Target, a tetratricopeptide repeat protein from Alphaproteobacteria: MAGRKKLDLKREHRKSTRQLAVLNRDLAAKMILLASQTGDTSPLIQAVDALQKADELFSTESTPRELVEIRQALAETLHMLGKTQDDVEALEKSIESYRSAITLASLLGDDKMRNDLKKNYAKARDLLAKKSPNVSVLGAA

Starting binder, a 64-residue minibinder: MSYFKKQIEQLKKFSKKLSILKELILKVLRSGSGSSSTLSKLIKALIDLSDEFRDYSDKILKKL

A model of the two together, with the target as the first chain:
């Protein structure tokens, strides 16, 4: 067994994983900006796909800060898509991603990010309640 | 030894594809002038390459 070759493979694989994750994140941010500028929602759908790839790539070998950035972007993009398309499933996925991002922000000790995320989380929950009364009854605090 | 050497060679092929796509994406991101059609094609290519990489990764991570 060539232990050095195994370590070389792990290192190069991690390098490629991180490059892909960063590219997916950055291109998704551009697509979100494009959707904002044009009013066209198709860039939001592509942005979600790219952010989901970034999340998968980072999920086991990333830092909490890298994950929180992806989870926040995913939550915000799904929130926007759910709002503009009246898409209850997108709003539900947004809420899940907000929860994860809030947990990660708390672990990082980033109070400003946590509080900003909580505000947007509350907005997404309120919107879901308006569009899906059955979910509102189940999730009422 | 030949297994890991073969996998490193496969990863190098992937890295060449990624390098080409990365250069195109960075050019568009830095210029700020990419058309909607160009950005859509680039993000689709990136998503497809990410899926290819995941399939490759599933194979090698089970043996690491």
């Amino acid at each position: 067994m060539a232990g050095r070759k195994k370590l070389d493979l792990k290192r190069e694989h991690r390098k490629s994983t991180r490059q892909l994750a960063v590219l997916n994140r950055d291109l998704a941010a551009k697509m979100i900006l494009l959707a904002s500028q044009t009013g066209d929602t198709s860039p939001l759908i592509q942005a979600v796909d790219a952010l989901q790839k970034a999340d998968e790539l980072f999920s086991t070998e990333s830092t909490p800060r890298e994950l929180v950035e992806i989870r926040q972007a995913l939550a915000e993009t799904l929130h926007m898509l759910g709002k503009t398309q009246d898409d209850v499933e997108a709003l539900e996925k947004s809420i899940e991603s907000y929860r994860s991002a809030i947990t990660l922000a708390s672990l990082l000790g980033d109070d400003k990010m946590r509080n900003d995320l909580k505000k947007n989380y509350a907005k997404a929950r309120d919107l879901l309640a308006k569009k899906s009364p059955n979910v509102s009854v189940l999730g009422a605090a | 030894m030949s297994y890991f050497k073969k996998q490193i060679e496969q990863l190098k092929k992937f890295s060449k594809k990624l390098s080409i796509l990365k250069e195109l994406i960075l050019k568009v991101l830095r210029s700020g002038s990419g058309s909607s059609s160009t950005l859509s094609k680039l993000i689709k290519a990136l998503i497809d390459l990410s899926d290819e990489f995941r399939d490759y990764s599933d194979k090698i991570l089970k043996k690491l």

The site was a helical surface of the target, running from a lysine-rich end (Lys5, Lys6, Leu9), past polar His13, Ser16 and Thr17, to a hydrophobic stretch of Leu20, Leu23, Leu27 and Met31, bordered by Gln46 and Lys53. The binder laid two helices along it. All structures and binding outcomes here were computed, not measured. Each round mutated the best design so far, called the parent.

## Round 1

In p.Leu46Phe + p.Leu64Phe, the first leucine had packed against target Leu23, Asn24 and Leu27, while the second only grazed target Lys6. Predicted affinity decreased sharply. No reliable pose emerged; a rigid ring may have crowded position 46, though the two mutations were not separated.

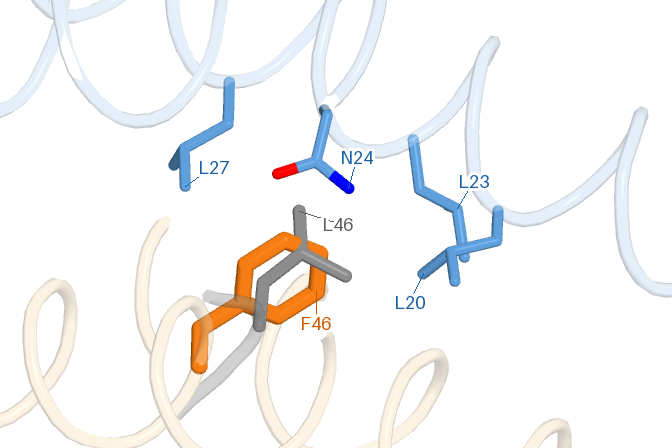
Binder p.Leu46Phe beside target Leu20, Leu23, Asn24 and Leu27, with the old side chain gray, the new one orange and target residues blue. Dashes in these pictures mark polar contacts in a single prediction; the description keeps to bonds found in a majority of the models.

## Round 2

The pair p.Phe4Tyr + p.Ile8Thr altered the start of helix 1, where Phe4 had touched target Lys6 and Leu9, and Ile8 target Lys5 and Leu9. Computed binding went up, making this the parent. Tyr4 lay against target Lys5 and Lys6, while Thr8 hardly reached Leu9. More polar side chains plausibly suited this charged end of the site.

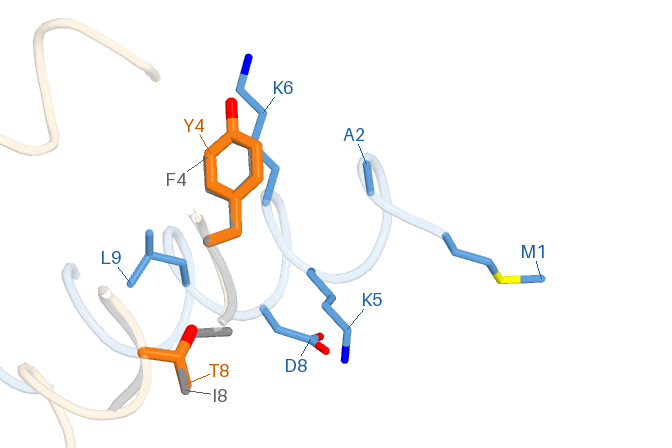
Binder p.Phe4Tyr + p.Ile8Thr near target Lys5, Lys6 and Leu9.

## Round 3

Before p.Phe14His + p.Ser36Ile + p.Leu42Asn, Phe14 rested on target Ser16 and Leu20, Ser36 brushed target Leu34 and Pro43, and Leu42 skimmed target Leu27. The variant ranked far worse. Ile36 reached target Leu34 and Thr38, but His14 and Asn42 held no stable contacts and the binder shifted. Losing two hydrophobic side chains may have loosened its packing.

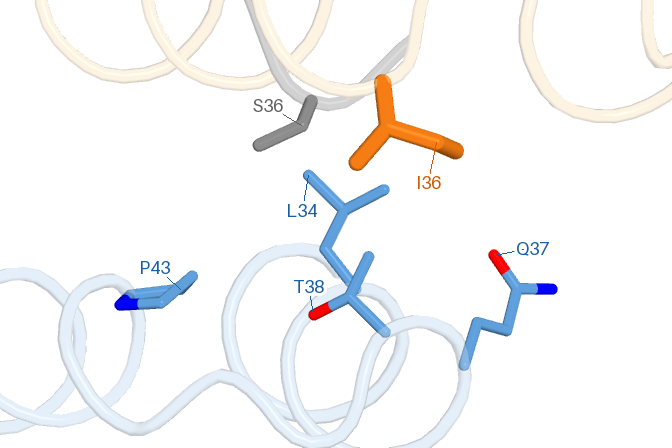
Binder p.Ser36Ile with target Leu34, Gln37, Thr38 and Pro43.

## Round 4

With p.Ile47Pro + p.Arg54Asp, helix 2 exchanged an isoleucine touching target Asp49, Ala50 and Lys53, and an arginine paired with target Glu56 but close to Lys53. This was expected to reduce affinity. Asp54 merely reversed the arrangement, pairing with target Lys53 while approaching Glu56. Pro47 lost steady contact and, lacking a backbone NH, probably strained the helix.

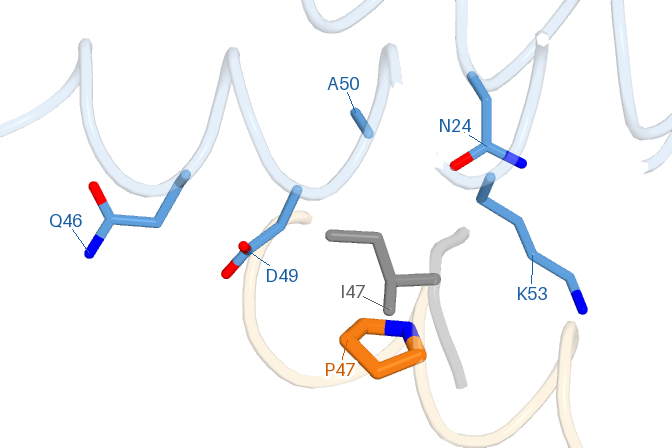
Binder p.Ile47Pro near target Gln46, Asp49, Ala50 and Lys53.

## Round 5

Next came p.Ile25Val + p.Ser57Val. Ile25 had covered target Leu23 and Leu27, and Ser57 had hydrogen-bonded to target His13. Computed binding dropped steeply. Val25 scarcely met target Leu27, and Val57 touched target His13 and Ser16 without the hydrogen bond. Burying those polar groups against valine was a possible cost.

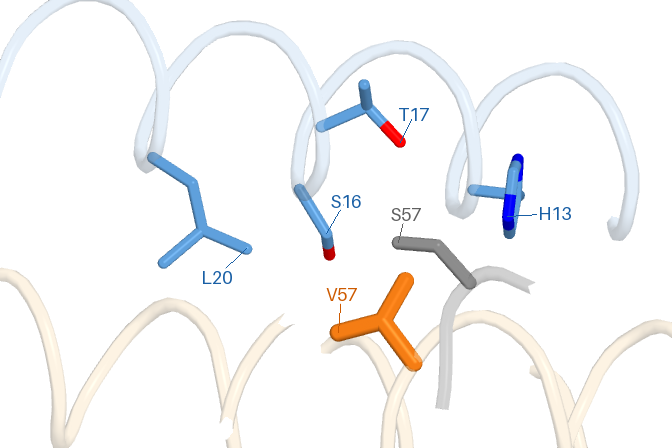
Binder p.Ser57Val with target His13, Ser16 and Thr17, the old binder overlaid on the new pose.

## Round 6

Two leucines became aromatic in p.Leu29Phe + p.Leu46Tyr: Leu29 had contacted target Lys30, and Leu46 target Leu23, Asn24 and Leu27. A large decrease in predicted affinity followed. Phe29 moved to target Leu34, Tyr46 lost Asn24, and binder Phe14 came off target Ser16 and Leu20. The rings may have propped the helices away from the surface.

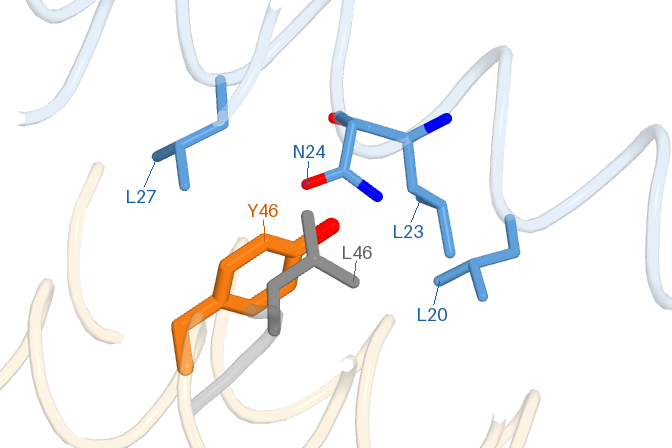
Binder p.Leu46Tyr among target Leu20, Leu23, Asn24 and Leu27.

## Round 7

The combination p.Tyr4Phe + p.Leu46Met restored the original residue beside target Lys5 and Lys6 and replaced the leucine on target Leu23, Asn24 and Leu27. It ranked much worse than the parent. The complex could not be modelled with confidence. Since the starting binder had docked with Phe4, the longer Met46 was the likelier cause.

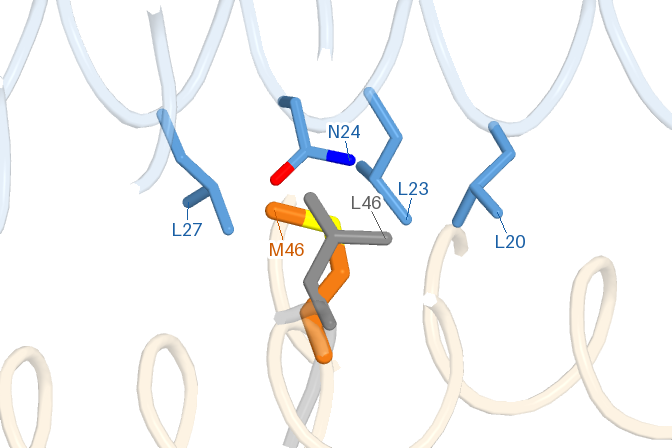
Binder p.Leu46Met facing target Leu20, Leu23, Asn24 and Leu27.

## Round 8

In p.Ser15Val + p.Leu29Met, the serine had lightly touched target Ser16 and the leucine had leaned on target Lys30. Computed binding went down substantially. Val15 met target Ser16, Gln19 and Leu20, and Met29 added target Leu34, but the binder moved and its Phe14 and Leu18 lost contacts. The new packing apparently displaced existing packing.

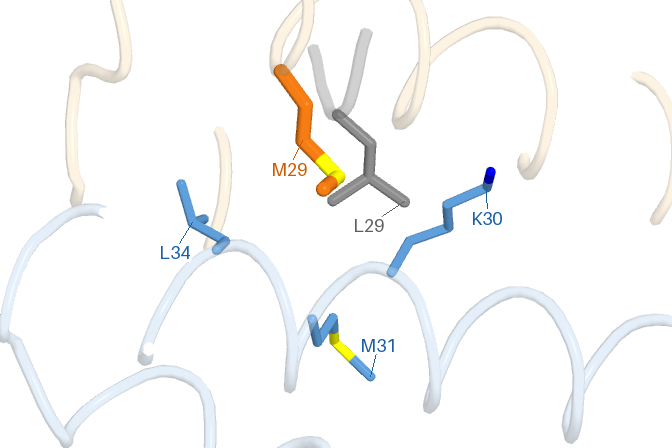
Binder p.Leu29Met with target Lys30, Met31 and Leu34, the old binder overlaid on the new pose.

## Round 9

The mutations p.Tyr4Glu + p.Ile47Trp replaced residues touching target Lys5 and Lys6, and target Asp49, Ala50 and Lys53, respectively. Predicted affinity decreased. Glu4 formed no salt bridge with the lysines and only grazed target Ala2. Trp47 hydrogen-bonded to target Asn24, but binder Ser50 lost its own bond there, suggesting that the indole intruded on its neighbour.

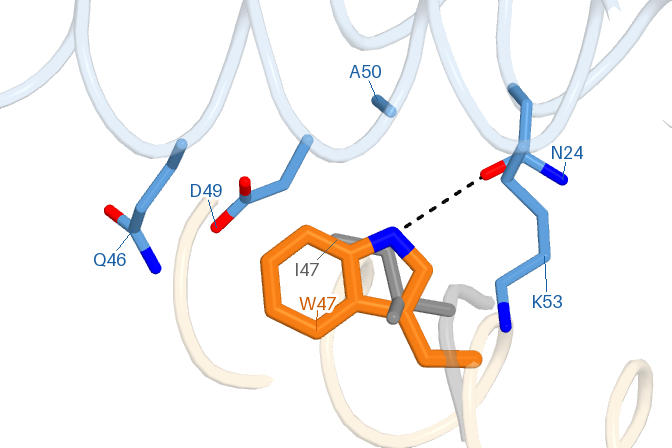
Binder p.Ile47Trp near target Asn24, Gln46, Asp49 and Lys53.

## Round 10

Both helices changed in p.Leu18Thr + p.Ile25Lys + p.Phe53Tyr. Leu18 had touched target Gln19 and Leu20, Ile25 target Leu23 and Leu27, and Phe53 target His13, Ser16, Thr17, Leu20 and Leu57. The set was expected to enhance affinity and became the parent.

Tyr53 kept most of the ring's packing and added hydrogen bonds to the target's Thr17 side chain and the backbone of His13 and Thr17. Thr18 gained target Leu23, and Lys25 still touched Leu27. Satisfying polar groups beside a hydrophobic patch was an attractive explanation, but no mutation was tested alone.

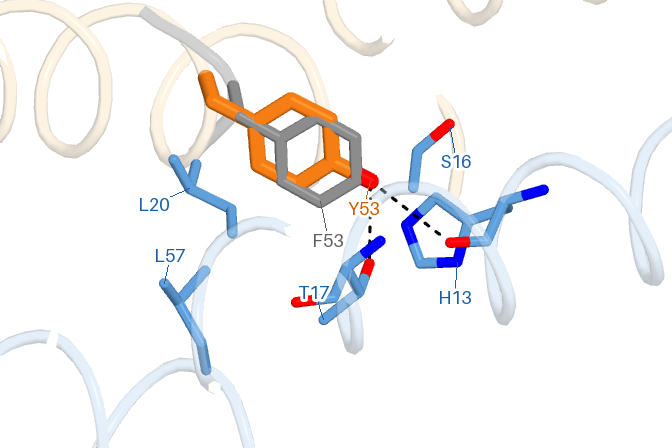
Binder p.Phe53Tyr with target His13, Ser16, Thr17, Leu20 and Leu57.

## Round 11

Ahead of p.Lys12Gly + p.Lys22Arg + p.Leu42Phe, the three residues lay against target Glu12, Leu23 and Leu27, respectively. The result ranked worse. Arg22 and Phe42 kept their partners, while Gly12 almost lost its contact. Glycine may have destabilized helix 1 as well as removing a positive charge near the target's glutamate.

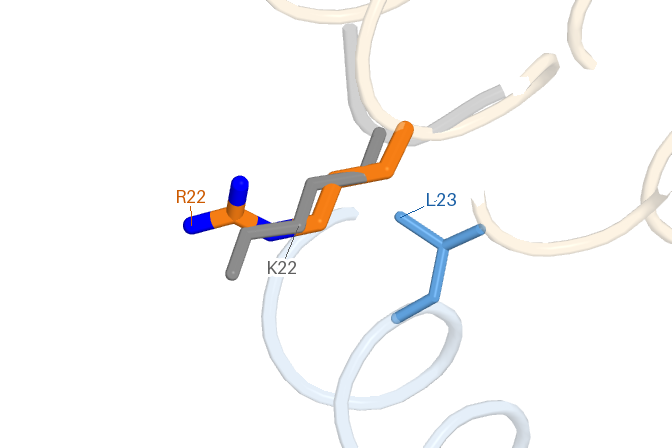
Binder p.Lys22Arg beside target Leu23.

## Round 12

The pair p.Ser2Leu + p.Leu46Ala changed a serine barely reaching target Lys5 and the leucine on target Leu23, Asn24 and Leu27. Predicted affinity was essentially unchanged, and the parent was kept. Leu2 found no lasting partner, Ala46 touched only target Leu23, and binder Lys25 gained a salt bridge to target Asp26. Position 46 seemed to tolerate empty space better than extra length or bulk.

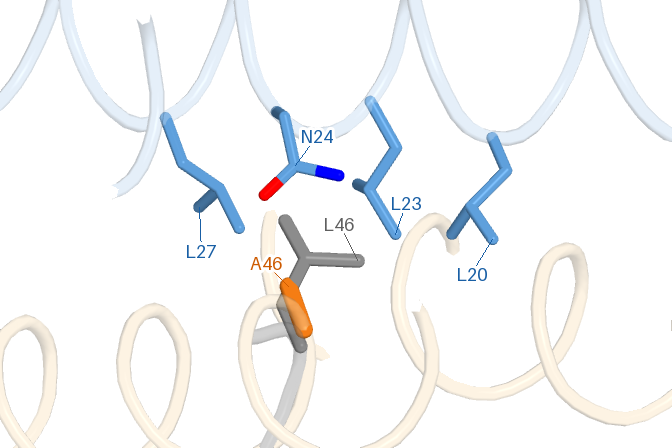
Binder p.Leu46Ala opposite target Leu20, Leu23, Asn24 and Leu27.

## Round 13

In p.Leu21Pro + p.Tyr53Phe, Leu21 had only skimmed target Leu23, whereas Tyr53 had hydrogen-bonded to target His13 and Thr17. Computed binding fell heavily. No dependable pose remained. Earlier parents had docked with Phe53, so a proline disrupting helix 1 was the stronger suspect.

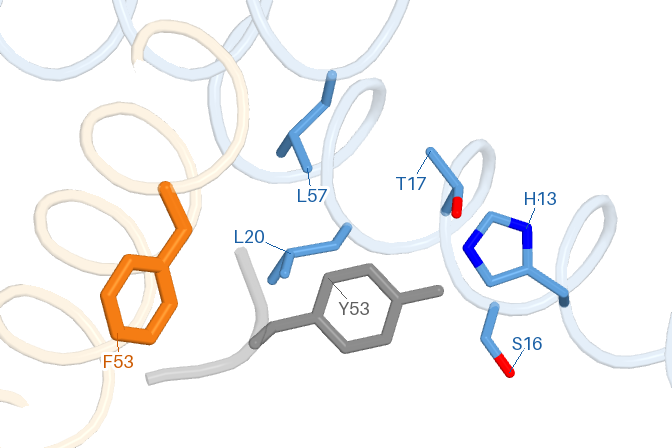
Binder p.Tyr53Phe near target His13, Thr17 and Leu20, the variant overlaid on the earlier design's pose.

## Round 14

The triple p.Gln7Asn + p.Tyr53His + p.Ile60Met involved Gln7 on target Leu9, Tyr53 bonded to target His13 and Thr17, and Ile60 at the fringe of Leu9. It ranked level with the parent, which stayed. Asn7 kept its contact and Met60 packed against target Leu9 and His13. His53 still met target Thr17 and Leu20 and hydrogen-bonded to Ser16, suggesting that another polar ring could serve.

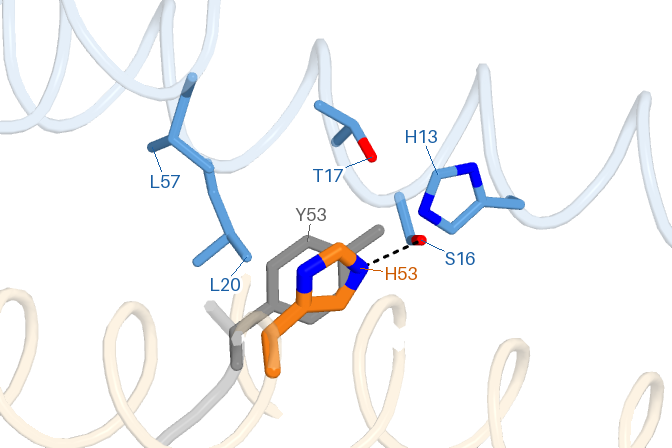
Binder p.Tyr53His with target His13, Ser16, Thr17 and Leu20.

## Round 15

Before p.Ser15Glu + p.Ser40Asn + p.Ile43Val, Ser15 hydrogen-bonded to target Ser16 and Gln19, Ser40 did so to target Gln46, and Ile43 touched target Leu27, Met31, Gln46 and Ala50. Computed binding held steady, and nothing was carried forward. Glu15 retained bonds to both partners and paired with target Lys15, though close to Glu12. Asn40 lost the hydrogen bonds and Val43 lost target Ala50, so gains and losses may have cancelled.

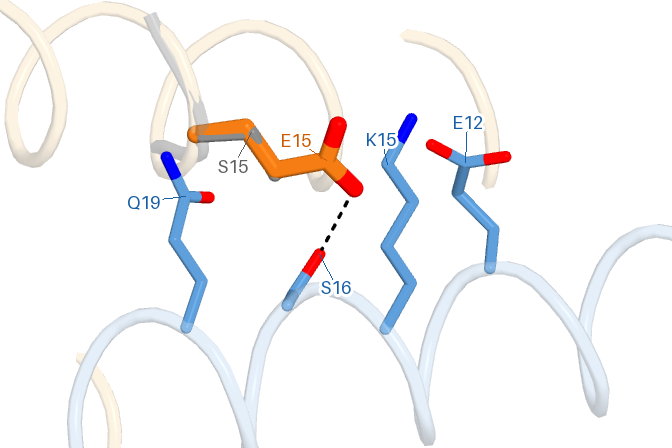
Binder p.Ser15Glu among target Glu12, Lys15, Ser16 and Gln19.

## Round 16

The mutations p.Leu11Thr + p.Ser40Asp replaced a leucine packed against target Glu12 and His13 and the serine bonded to target Gln46. They were expected to reduce affinity greatly. The model gave no trustworthy pose. Asparagine had been tolerated at position 40, which pointed to lost packing at position 11 or to the aspartate's charge.

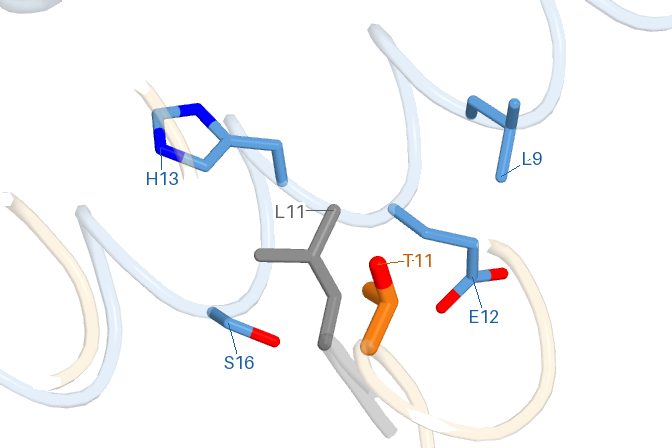
Binder p.Leu11Thr near target Leu9, Glu12, His13 and Ser16.

## Round 17

In p.Ser15Asn + p.Ser19Ala + p.Leu39Ile, both serines had hydrogen-bonded to target Gln19, Ser15 also to target Ser16, and Leu39 had grazed target Leu27, Met31 and Leu34. Predicted affinity decreased markedly. Ile39 packed against target Lys30, Met31 and Leu34, but Asn15 bonded only to Ser16 and Ala19 had no steady partner. Releasing target Gln19 may have unseated helix 1, which also lost contacts with target Glu12.

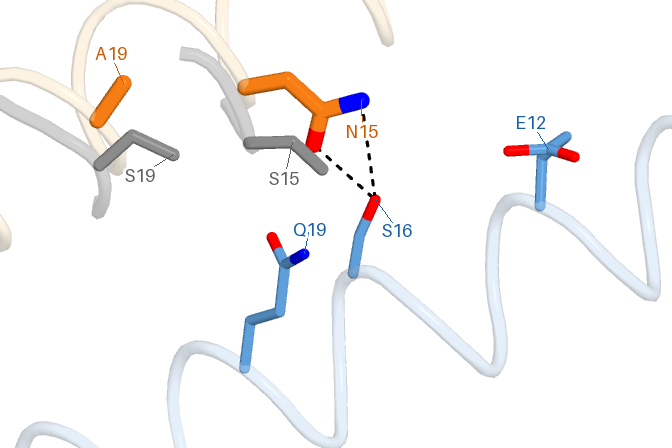
Binder p.Ser15Asn + p.Ser19Ala with target Glu12, Ser16 and Gln19.

## Round 18

With p.Tyr4Arg + p.Ile60Trp, the residues at stake were a tyrosine on target Lys5, Lys6 and Leu9 and an isoleucine just reaching Leu9. The design ranked far worse. Neither new side chain held the target, and the binder shifted. Arginine may have been repelled by the lysines, or tryptophan may have been too bulky.

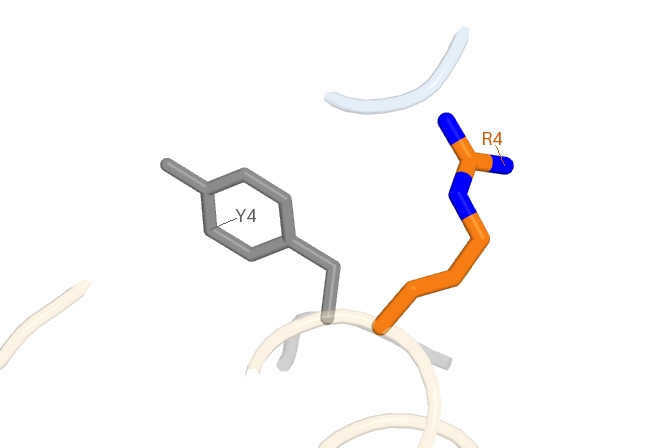
Binder p.Tyr4Arg, the old binder overlaid on the new pose, with no target residue close enough to draw.

## Round 19

The pair p.Ser50Trp + p.Tyr53Ile changed a serine that hydrogen-bonded to target Asn24 and touched Leu20 and Lys53, and the tyrosine bonded to target His13 and Thr17. Computed binding went far down. The binder adopted a different pose, with Trp50 against target Leu27, Met31, Gln46 and Asp49, and Ile53 making only glancing contacts. Tryptophan probably could not fit the serine's space, and isoleucine offered neither a ring nor hydrogen bonds.

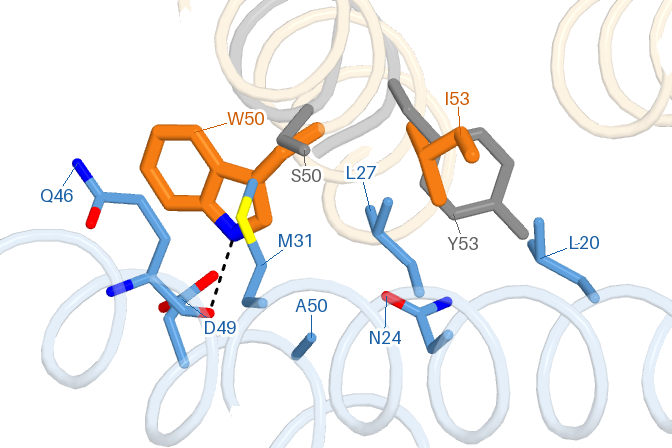
Binder p.Ser50Trp + p.Tyr53Ile with target Leu20, Asn24, Leu27, Met31, Gln46 and Asp49, the old binder overlaid on the new pose.

## Final design and site preferences

The best design came from round 10 and carried p.Phe4Tyr + p.Ile8Thr + p.Leu18Thr + p.Ile25Lys + p.Phe53Tyr. It ranked far better than the start, with a confidently predicted interface.

Final sequence: MSYYKKQTEQLKKFSKKTSILKELKLKVLRSGSGSSSTLSKLIKALIDLSDEYRDYSDKILKKL

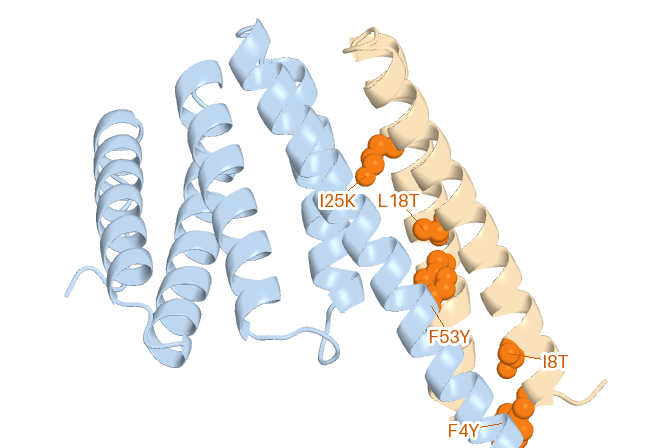
The final complex, target pale blue and binder pale orange, with side chains that differ from the start as orange spheres.

Mutations always came in groups, so the preferences at single positions remained inferences. The predictions favored a hydrogen-bonding ring at binder position 53, tyrosine or histidine, against target Ser16, Thr17 and Leu20. Around it they favored serines at 50 and 57, bonded to target Asn24 and His13. On helix 1, the best design paired Tyr4 with the target's lysine-rich end, Leu11 with target Glu12 and His13, and Ser15 and Ser19 with target Gln19; glutamate also served at 15.

Over the target's Leu20, Leu23, Leu27 and Met31, modest side chains were preferred: threonine at binder position 18, isoleucine or valine at 43, and leucine or alanine at 46, with Lys25 alongside. The predictions disfavored designs with longer or aromatic residues at binder positions 29 and 46, tryptophan at 47, 50 or 60, a charge at 4, or proline or glycine within the helices. New contacts seldom helped when they cost existing ones.